# Design review: a minibinder for Stage 0 sporulation protein A homolog

The target is the Stage 0 sporulation protein A homolog from unclassified Lachnospiraceae.

Target sequence: MREKKDSRYSVLIVSSSEQFNMLTKKVLPDRRFDVIEVRKSASSARRELLVREYDLIIINAPLQEGLGTDFVMDIIEKHSAGVIFAVPNELFSDANDHLIEYGVLTIAKPLKLSEMERMIKLVIAMNDRLRQAQKKLKTLTEKMDELKVVSRAKIMLVERGMSEKEAHEYIIREAMNQGLTKRQVAEDIIDD

Starting binder: MKRRLTREEFDELMRVYNRALRRAAEAGIDPSEDENQEYIREVLYRYMDPEEKRFYRRIEKYLP

Structure prediction before any mutation:
Amino acid sequence: MREKKDSRYSVLIVSSSEQFNMLTKKVLPDRRFDVIEVRKSASSARRELLVREYDLIIINAPLQEGLGTDFVMDIIEKHSAGVIFAVPNELFSDANDHLIEYGVLTIAKPLKLSEMERMIKLVIAMNDRLRQAQKKLKTLTEKMDELKVVSRAKIMLVERGMSEKEAHEYIIREAMNQGLTKRQVAEDIIDD
Amino acid sequence: MKRRLTREEFDELMRVYNRALRRAAEAGIDPSEDENQEYIREVLYRYMDPEEKRFYRRIEKYLP
């Protein structure tokens, strides 16, 4: 069982339609979303985005303020959230043609729940992959920093009379003997 | 096979739509209500001013 691998996401639904909100919530996987917020207008959604980041933003266009394309573009420019842009069928092709290059997932209304569910699952999968890539990058960055610190300590040991091989083995041995990381041993050497 | 709108035409269309939606809302037609969306292009056209209608007529042949 890999319960620690099931990342939980946040979604902001921007819609004044109770029916749209009910149908959208119906296809959100309960295990994958722990924050579900609804705002009825672009103005209130913009205010919410000042105080909380979201993984997914679902927009039911038109909004009170207009069609919503300017709001979508603001989100893409300022935030990393996935965007699902639901538009009336007559407006779908033009919106999709011009917004897909920015990574916007456009869906035609009236909603087909299977299509909305598929798009939500896609956003979840993409976010899972993004989080894994970020975790790998963080790990690699930490390893590179460790190598820099250890290399500096080795140079100092060599200046004190060790061979490079001896300095390398000394740091490994001291980490093992002291129950420390190689980084910690190297830091102690540098500080000395 | 018909061409697609240019980016500039799309941006102008969105501005025209936004102004039309604002006028519709001022006239009591809430664009966010589902019943007002079934024939949304017709509603939008009704609330365009004359210059906006001229633009729309030029490009409407490229809309699905």
């Amino acid at each position: 069982m890999r319960e620690k691998k099931d990342s939980r996401y946040s979604v902001l639904i921007v819609s004044s339609s109770e029916q749209f909100n009910m149908l959208t919530k119906k296809v959100l996987p309960d295990r994958r979303f722990d924050v579900i917020e609804v705002r009825k207008s672009a103005s209130s959604a913009r205010r919410e985005l000042l105080v909380r980041e979201y993984d997914l933003i679902i927009i039911n266009a038109p909004l009170q303020e207009g069609l919503g394309t300017d709001f979508v573009m603001d989100i893409i420019e300022k935030h990393s959230a996935g965007v699902i842009f639901a538009v009336p069928n007559e407006l779908f092709s033009d919106a999709n043609d011009h917004l897909i290059e920015y990574g916007v997932l456009t869906i035609a209304k009236p909603l087909k729940l299977s299509e909305m569910e598929r798009m939500i699952k896609l956003v979840i999968a993409m976010n899972d992959r993004l989080r894994q890539a970020q975790k790998k990058l963080k790990t690699l960055t930490e390893k590179m920093d460790e190598l820099k610190v250890v290399s500096r300590a080795k140079i100092m040991l060599v200046e004190r009379g060790m061979s490079e091989k001896e300095a390398h083995e000394y740091i490994i041995r001291e980490a093992m003997n002291q129950g420390l990381t190689k980084r910690q041993v190297a830091e102690d050497i540098i500080d000395d | 096979m018909k061409r697609r709108l240019t980016r500039e035409e799309f941006d102008e269309l969105m501005r025209v739509y936004n102004r039309a939606l604002r006028r519709a809302a001022e006239a009591g037609i809430d664009p966010s209500e589902d019943e007002n969306q079934e024939y949304i292009r017709e509603v939008l056209y009704r609330y365009m001013d004359p210059e906006e209608k001229r633009f729309y007529r030029r490009i409407e042949k490229y809309l699905p």

All structures and changes in binding described here come from computation, not experiment.

## 1. Positions 7, 21 and 37

This candidate changes the binder's arginine 7 to glutamine, leucine 21 to tryptophan and glutamine 37 to phenylalanine. On the target, Arg7 contacts His98 and forms a salt bridge with Glu101, Leu21 lies against Pro62, Gly66 and Leu67, and Gln37 touches Pro62 and Pro88 and hydrogen-bonds to Lys109.

Predicted affinity falls sharply, and no reliable complex emerges. Lost polar bonds or crowding by the new rings could be responsible.

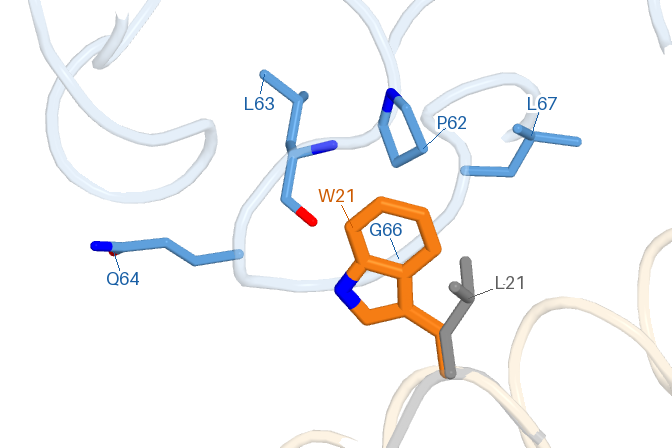
Leucine 21 to tryptophan, overlaid on the earlier pose near Pro62, Gly66 and Leu67, with the old side chain gray, the new one orange and target residues blue. Dashes in these pictures mark polar contacts in a single prediction; the discussion ignores those that don't recur across predictions.

## 2. Position 21

The only swap is leucine 21 to isoleucine, in the binder's first helix, facing the target's Pro62, Gly66 and Leu67.

Predicted affinity rises, making this the best design so far. Ile21 keeps those partners, while the binder's Asn18 and Arg22 gain contacts with the target's Gly66 and Glu65. Different branching at the same size may seat the helix better against this loop.

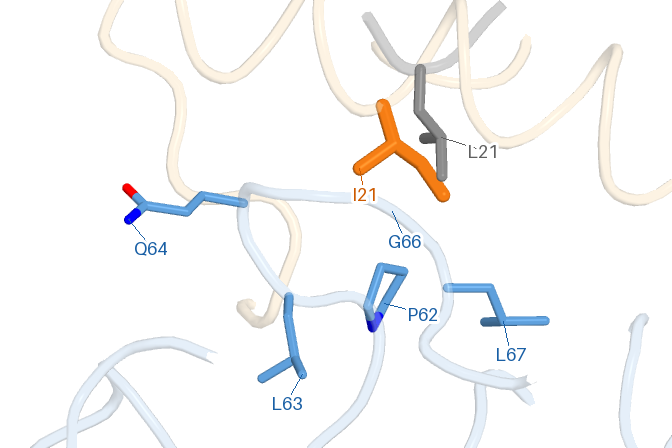
Leucine 21 to isoleucine beside the target's Pro62, Gly66 and Leu67.

## 3. Positions 21, 31, 37 and 41

Isoleucine 21 goes to phenylalanine, proline 31 to asparagine, glutamine 37 to methionine and arginine 41 to glutamate. Ile21 and Pro31 both touch the target's Pro62, Gln37 meets its Pro88, and Arg41 pairs with its Glu90.

The result is a steep fall in predicted affinity, with no trustworthy pose. Placing a negative charge near the target's Glu90 is one plausible cause among several.

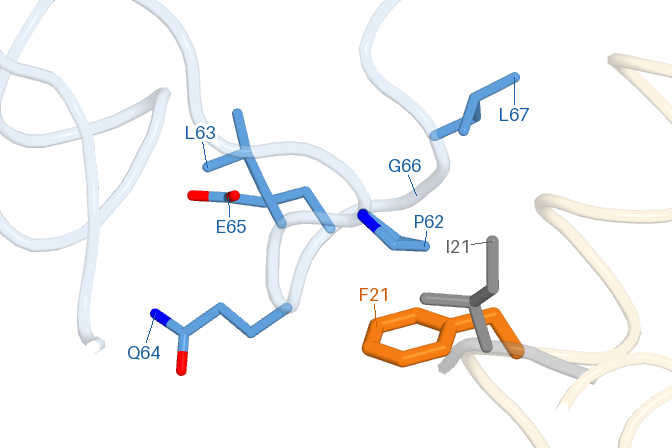
Isoleucine 21 to phenylalanine, overlaid on the earlier pose near the target's Pro62, Gly66 and Leu67.

## 4. Position 37

Here the swap is glutamine 37 to serine, in the binder's second helix. The glutamine rests on the target's Pro88.

Predicted affinity falls a long way, and the binder's placement becomes uncertain. The shorter serine may remove support that this version of the binder needs.

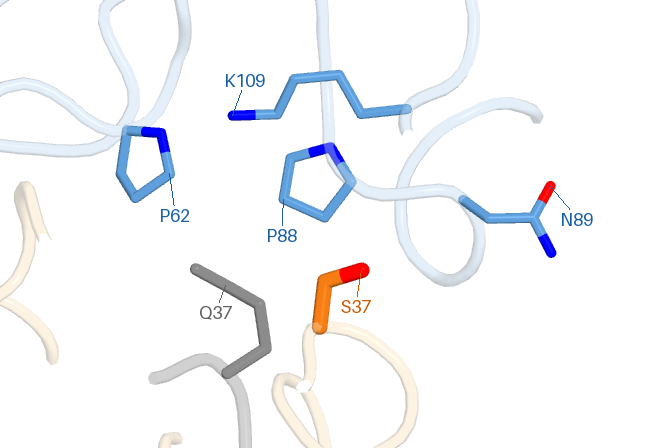
Glutamine 37 to serine near the target's Pro62, Pro88 and Lys109.

## 5. Positions 4, 13 and 33

The swaps are arginine 4 to tyrosine, leucine 13 to glycine and glutamate 33 to serine. On the target, Arg4 touches Asp97, Leu13 grazes Leu91 and Glu33 hydrogen-bonds to Ser17.

Predicted affinity falls heavily, leaving no dependable pose. Glycine could destabilize the first helix, though its effect cannot be separated from the others.

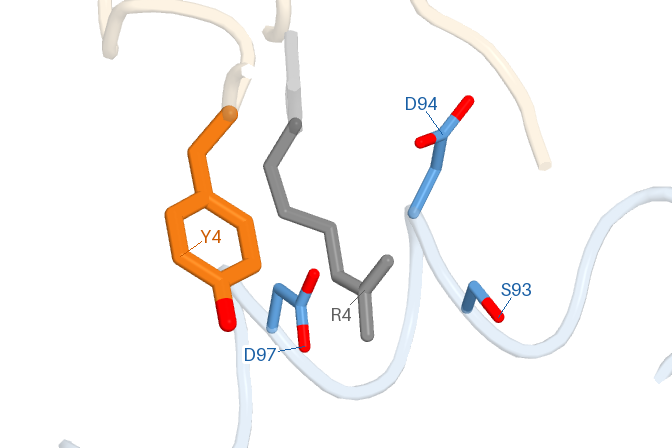
Arginine 4 to tyrosine near the target's Ser93, Asp94 and Asp97.

## 6. Positions 22, 31, 32 and 37

This candidate takes arginine 22 to tyrosine, proline 31 to leucine, serine 32 to tyrosine and glutamine 37 to tyrosine. On the target, Arg22 contacts Glu65, Pro31 touches Pro62 and Gln37 touches Pro88, while Ser32 hydrogen-bonds with Ser16, Pro62 and Lys109.

A large fall in predicted affinity follows, without a credible complex. The added rings may not fit, particularly in place of the small, closely bonded Ser32.

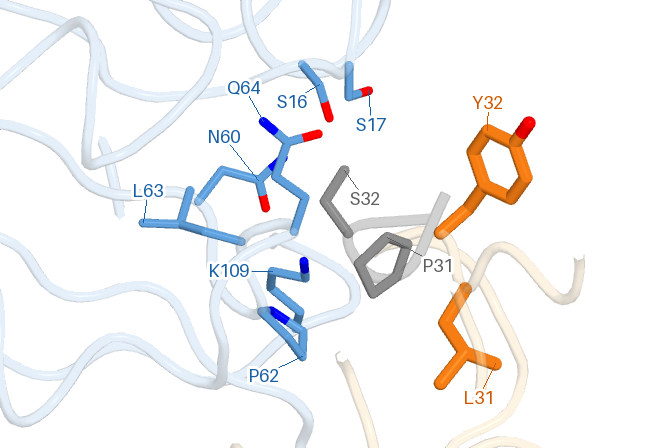
Serine 32 to tyrosine and proline 31 to leucine, overlaid on the earlier pose near the target's Ser16, Pro62 and Lys109.

## 7. Position 33

A binder loop receives one swap, glutamate 33 to leucine. The glutamate hydrogen-bonds to the target's Ser17.

Predicted affinity falls. Leu33 finds no stable partner, and although the binder's Tyr17 and Gln37 gain contacts, its Leu5 loses a backbone bond to the target's His98. In this setting, giving up the Ser17 bond seems to shift the wider interface.

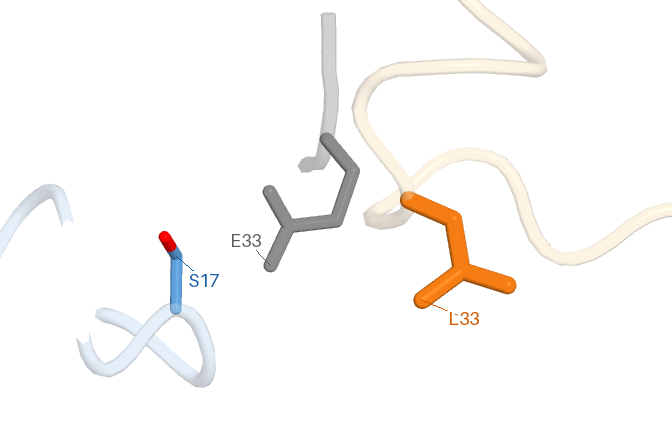
Glutamate 33 to leucine beside the target's Ser17.

## 8. Positions 11, 14, 37 and 43

Aspartate 11 changes to tryptophan, methionine 14 to alanine, glutamine 37 to serine and valine 43 to threonine. Met14 lies on the target's Leu67 and Thr69, and Gln37 on its Pro88. Asp11 and Val43 make no lasting contact.

Predicted affinity rises, and all four swaps pass into the best design so far. Trp11 settles against the target's Thr69, Met73 and Leu99, Ala14 and Ser37 make only light contact, and Thr43 makes none. Burying that largely nonpolar patch may help, perhaps with alanine making room, but no swap can be credited individually. Ser37 was costly alone, so its surroundings evidently matter.

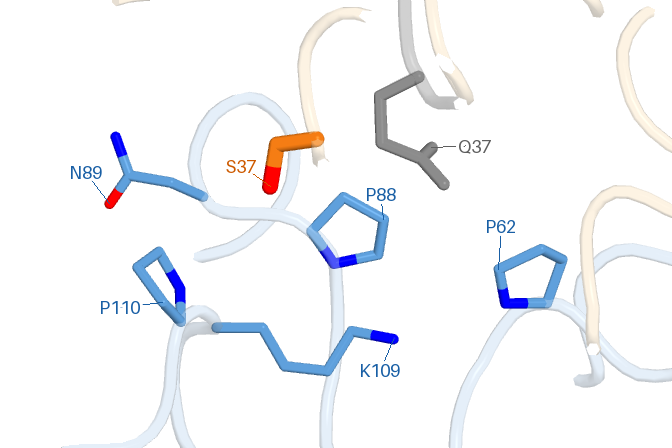
Glutamine 37 to serine near the target's Asn89, Lys109 and Pro110.

## 9. Positions 18, 33 and 34

The swaps are asparagine 18 to aspartate, glutamate 33 to leucine and aspartate 34 to serine. Asn18 hydrogen-bonds to the backbone of the target's Leu67, Glu33 now rests on its Ser16, and Asp34 has no steady partner.

With a rise in predicted affinity, this becomes the best design so far. Asp18 keeps the backbone bond despite the like charge of the target's nearby Asp70. Leu33 stays on Ser16, Ser34 brushes the target's Lys109, and the binder's Phe10 and Ala14 gain contact with the target's Leu99 and Thr69. That packing may explain the gain. Leu33 may be tolerated now because the glutamate's bond to Ser17 was already gone.

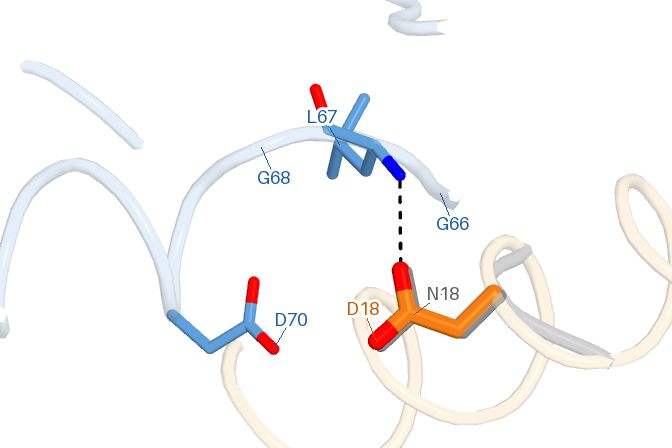
Asparagine 18 to aspartate near the target's Leu67 and Asp70.

## 10. Position 33

This candidate changes leucine 33 to lysine, where the leucine sits against the target's Ser16.

Predicted affinity holds about level, and the swap is not kept. Lys33 only skims the target's Ser16 and Ser17, suggesting that leucine's packing contributes little.

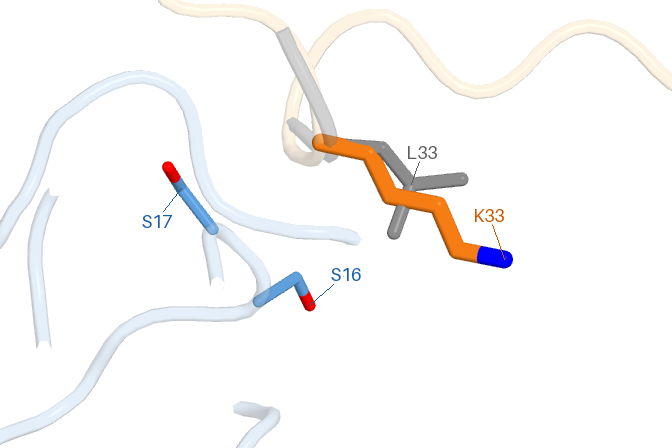
Leucine 33 to lysine beside the target's Ser16 and Ser17.

## 11. Position 18

The swap is aspartate 18 to leucine. The aspartate bonds to the backbone of the target's Leu67, close to its Asp70.

Predicted affinity falls drastically, and no convincing pose remains. Leucine removes the charge repulsion but cannot make the hydrogen bond, which appears to matter more.

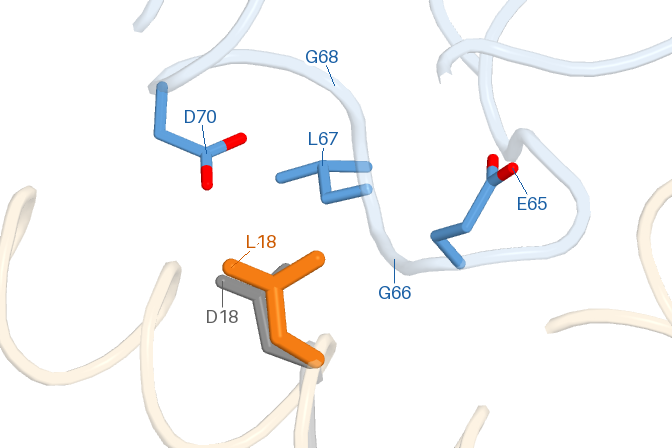
Aspartate 18 to leucine, overlaid on the earlier pose near the target's Leu67 and Asp70.

## 12. Positions 35, 41 and 63

Glutamate 35 goes to isoleucine, arginine 41 to serine and leucine 63 to histidine. On the target, Glu35 hydrogen-bonds to Ser17 and Asn60, forms a salt bridge with Lys109 and touches Gln19 and Phe20. Arg41 lies on the target's Glu90, which Leu63 grazes along with Asp94.

Predicted affinity falls by a wide margin. Ile35 makes only glancing contacts and His63 no steady ones, although Ser41 hydrogen-bonds to Glu90. Losing the polar network around Glu35 is the likeliest cause.

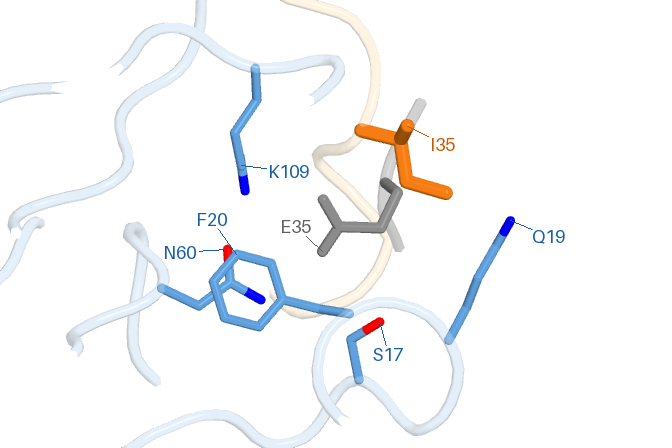
Glutamate 35 to isoleucine among the target's Ser17, Asn60 and Lys109.

## 13. Position 7

Here arginine 7 changes to glycine. The arginine now hydrogen-bonds to the target's Tyr102.

Predicted affinity is essentially unchanged, so Arg7 stays. Gly7 just brushes the target's His98, and the Tyr102 bond appears dispensable.

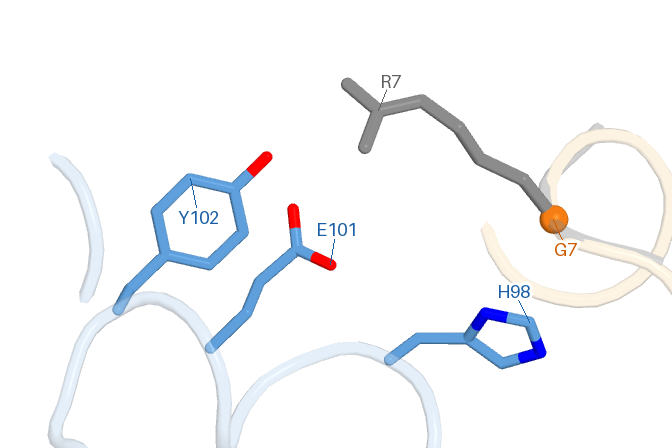
Arginine 7 to glycine near the target's His98, Glu101 and Tyr102.

## 14. Positions 17, 18 and 32

The swaps are tyrosine 17 to glutamine, aspartate 18 to tryptophan and serine 32 to glycine. On the target, Tyr17 lies against Leu67 and Leu91 and bonds to Glu90, Asp18 holds the Leu67 backbone, and Ser32 touches Leu63 and Gln64.

Predicted affinity falls severely, with no reliable placement. Losing both the aromatic packing and the aspartate's bond probably loosens the grip on Leu67.

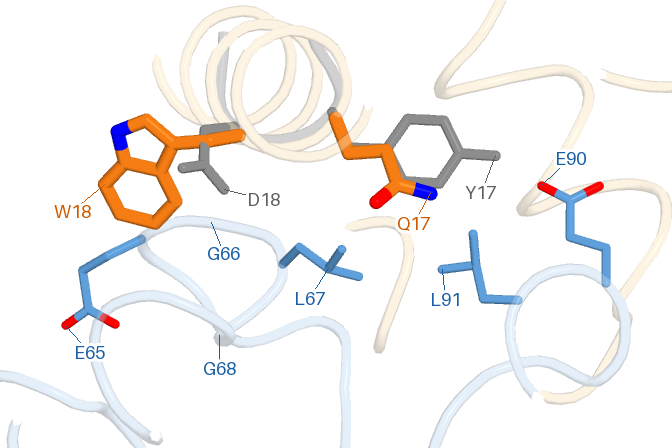
Aspartate 18 to tryptophan and tyrosine 17 to glutamine, overlaid on the earlier pose near the target's Leu67, Glu90 and Leu91.

## 15. Positions 31, 33 and 35

This candidate takes proline 31 to isoleucine, leucine 33 to alanine and glutamate 35 to glutamine. Pro31 grazes the target's Pro62, Leu33 touches its Ser16, and Glu35 links its Ser17, Asn60 and Lys109.

The outcome is a fall in predicted affinity. Ile31 and Ala33 touch the target only lightly. Gln35 hydrogen-bonds to Ser17 and Lys109 but loses the salt bridge and the Asn60 bond, hinting that the charge matters.

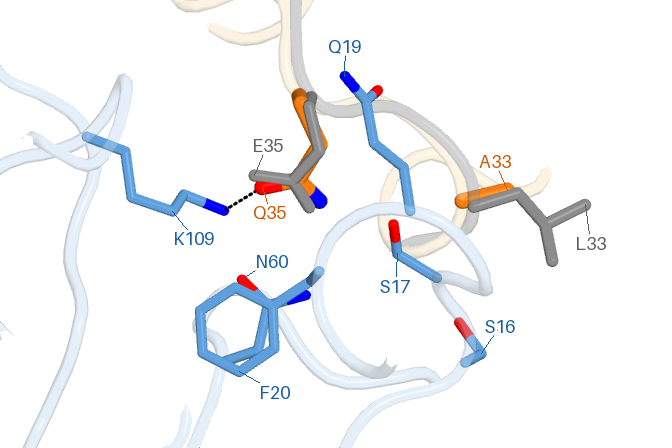
Glutamate 35 to glutamine and leucine 33 to alanine near the target's Ser16, Ser17 and Lys109.

## 16. Positions 18, 37 and 40

Aspartate 18 changes to alanine, serine 37 to leucine and isoleucine 40 to arginine. On the target, Asp18 bonds to Leu67, Ser37 skims Pro88, Asn89 and Lys109, and Ile40 rests on Pro62.

Predicted affinity falls steeply, and the pose is unresolved. Alanine cannot supply the Leu67 bond, and a charged arginine may suit the proline surface poorly.

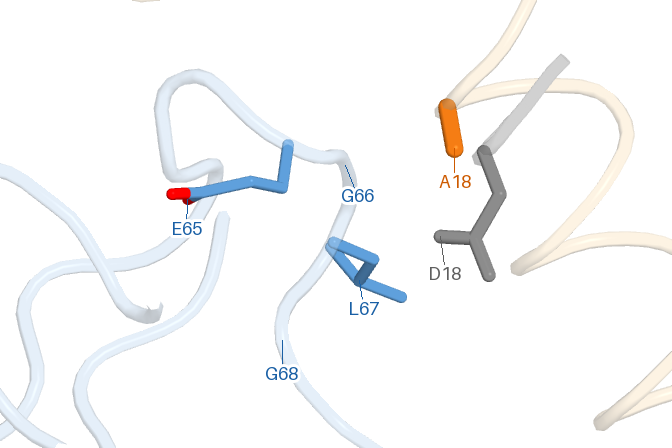
Aspartate 18 to alanine near the target's Gly66, Leu67 and Gly68.

## 17. Position 5

The swap is leucine 5 to tryptophan. Leu5 touches the target's Asp94 and bonds through its own backbone to Asp94 and His98.

Predicted affinity falls. Trp5 keeps those bonds and reaches the target's Leu91, but the binder's Arg4 loses its packing on the target's Ser93 and Asp97. The larger ring may displace its neighbor.

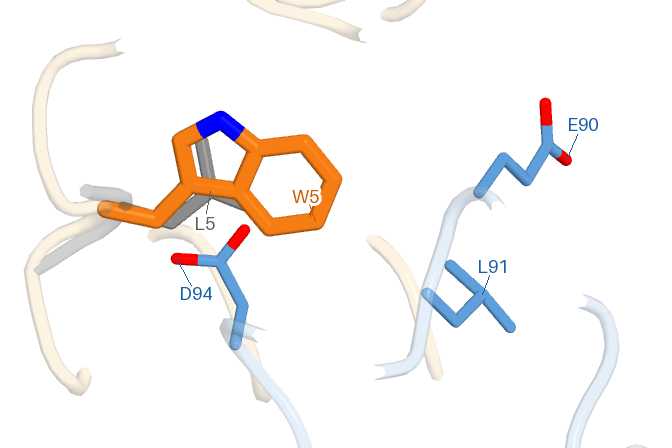
Leucine 5 to tryptophan near the target's Leu91 and Asp94.

## 18. Positions 4, 5 and 10

Arginine 4 goes to glutamine, leucine 5 to asparagine and phenylalanine 10 to tyrosine. On the target, Arg4 forms a salt bridge with Asp97, Leu5 holds Asp94 and His98, and Phe10 nestles among Thr69, Asp94, Ala95, His98 and Leu99.

Predicted affinity falls markedly. Gln4 loses the salt bridge, while Asn5 still bonds to Asp94 and His98. Tyr10 gains a bond to Thr69 but leaves Leu99. The lost charge pair and a hydroxyl in a largely nonpolar pocket may both contribute.

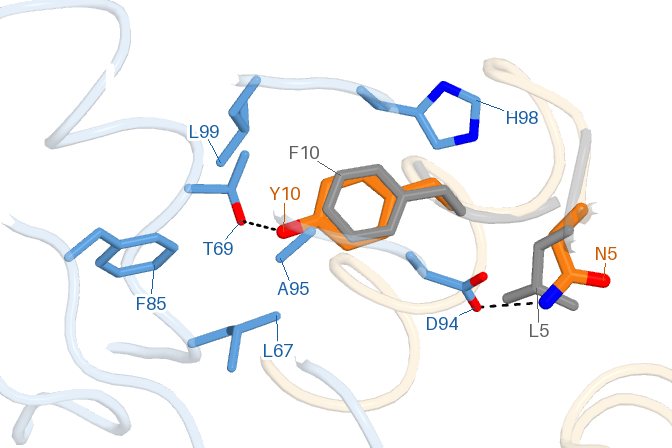
Phenylalanine 10 to tyrosine and leucine 5 to asparagine near the target's Thr69, Asp94, His98 and Leu99.

## The best design and what the target favors

Candidate 9 is the best overall, with a confidently modelled interface and predicted affinity far above the start. It carries Trp11, Ala14, Asp18, Ile21, Leu33, Ser34, Ser37 and Thr43.

Final binder: MKRRLTREEFWELARVYDRAIRRAAEAGIDPSLSENSEYIRETLYRYMDPEEKRFYRRIEKYLP

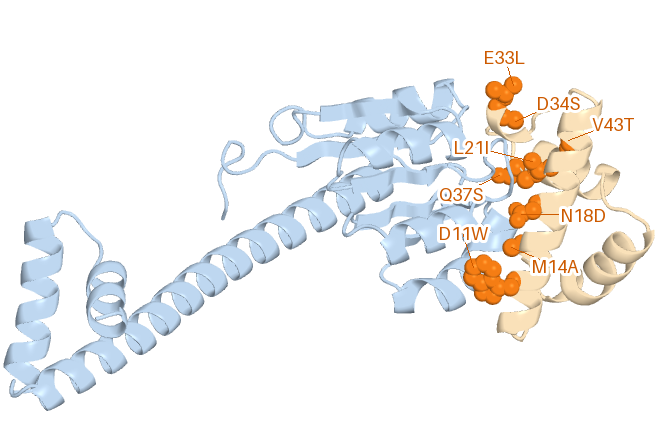
The final complex, with the target pale blue, the binder pale orange and side chains that differ from the start as orange spheres.

The predictions favor aromatic residues along the binder's first helix: Phe10 and Trp11 over the target's Thr69 and Leu99, and Tyr17 against its Leu67 and Leu91. Binder position 18 appears to need a short hydrogen-bonding side chain, aspartate or asparagine, for the target's Leu67 backbone. Isoleucine suits binder position 21, beside the target's Gly66.

At either end of the site, they favor keeping Glu35 paired with the target's Lys109 and Arg4 with its Asp97, though neither was changed alone. Binder positions 7 and 33 look more forgiving in the final design.

The predictions argue against nonpolar residues at binder position 18 and tryptophan at 5, and less firmly against aromatic rings at 21, 32 and 37. Swaps at 33 and 37 depend on the surrounding sequence and need rechecking whenever it changes.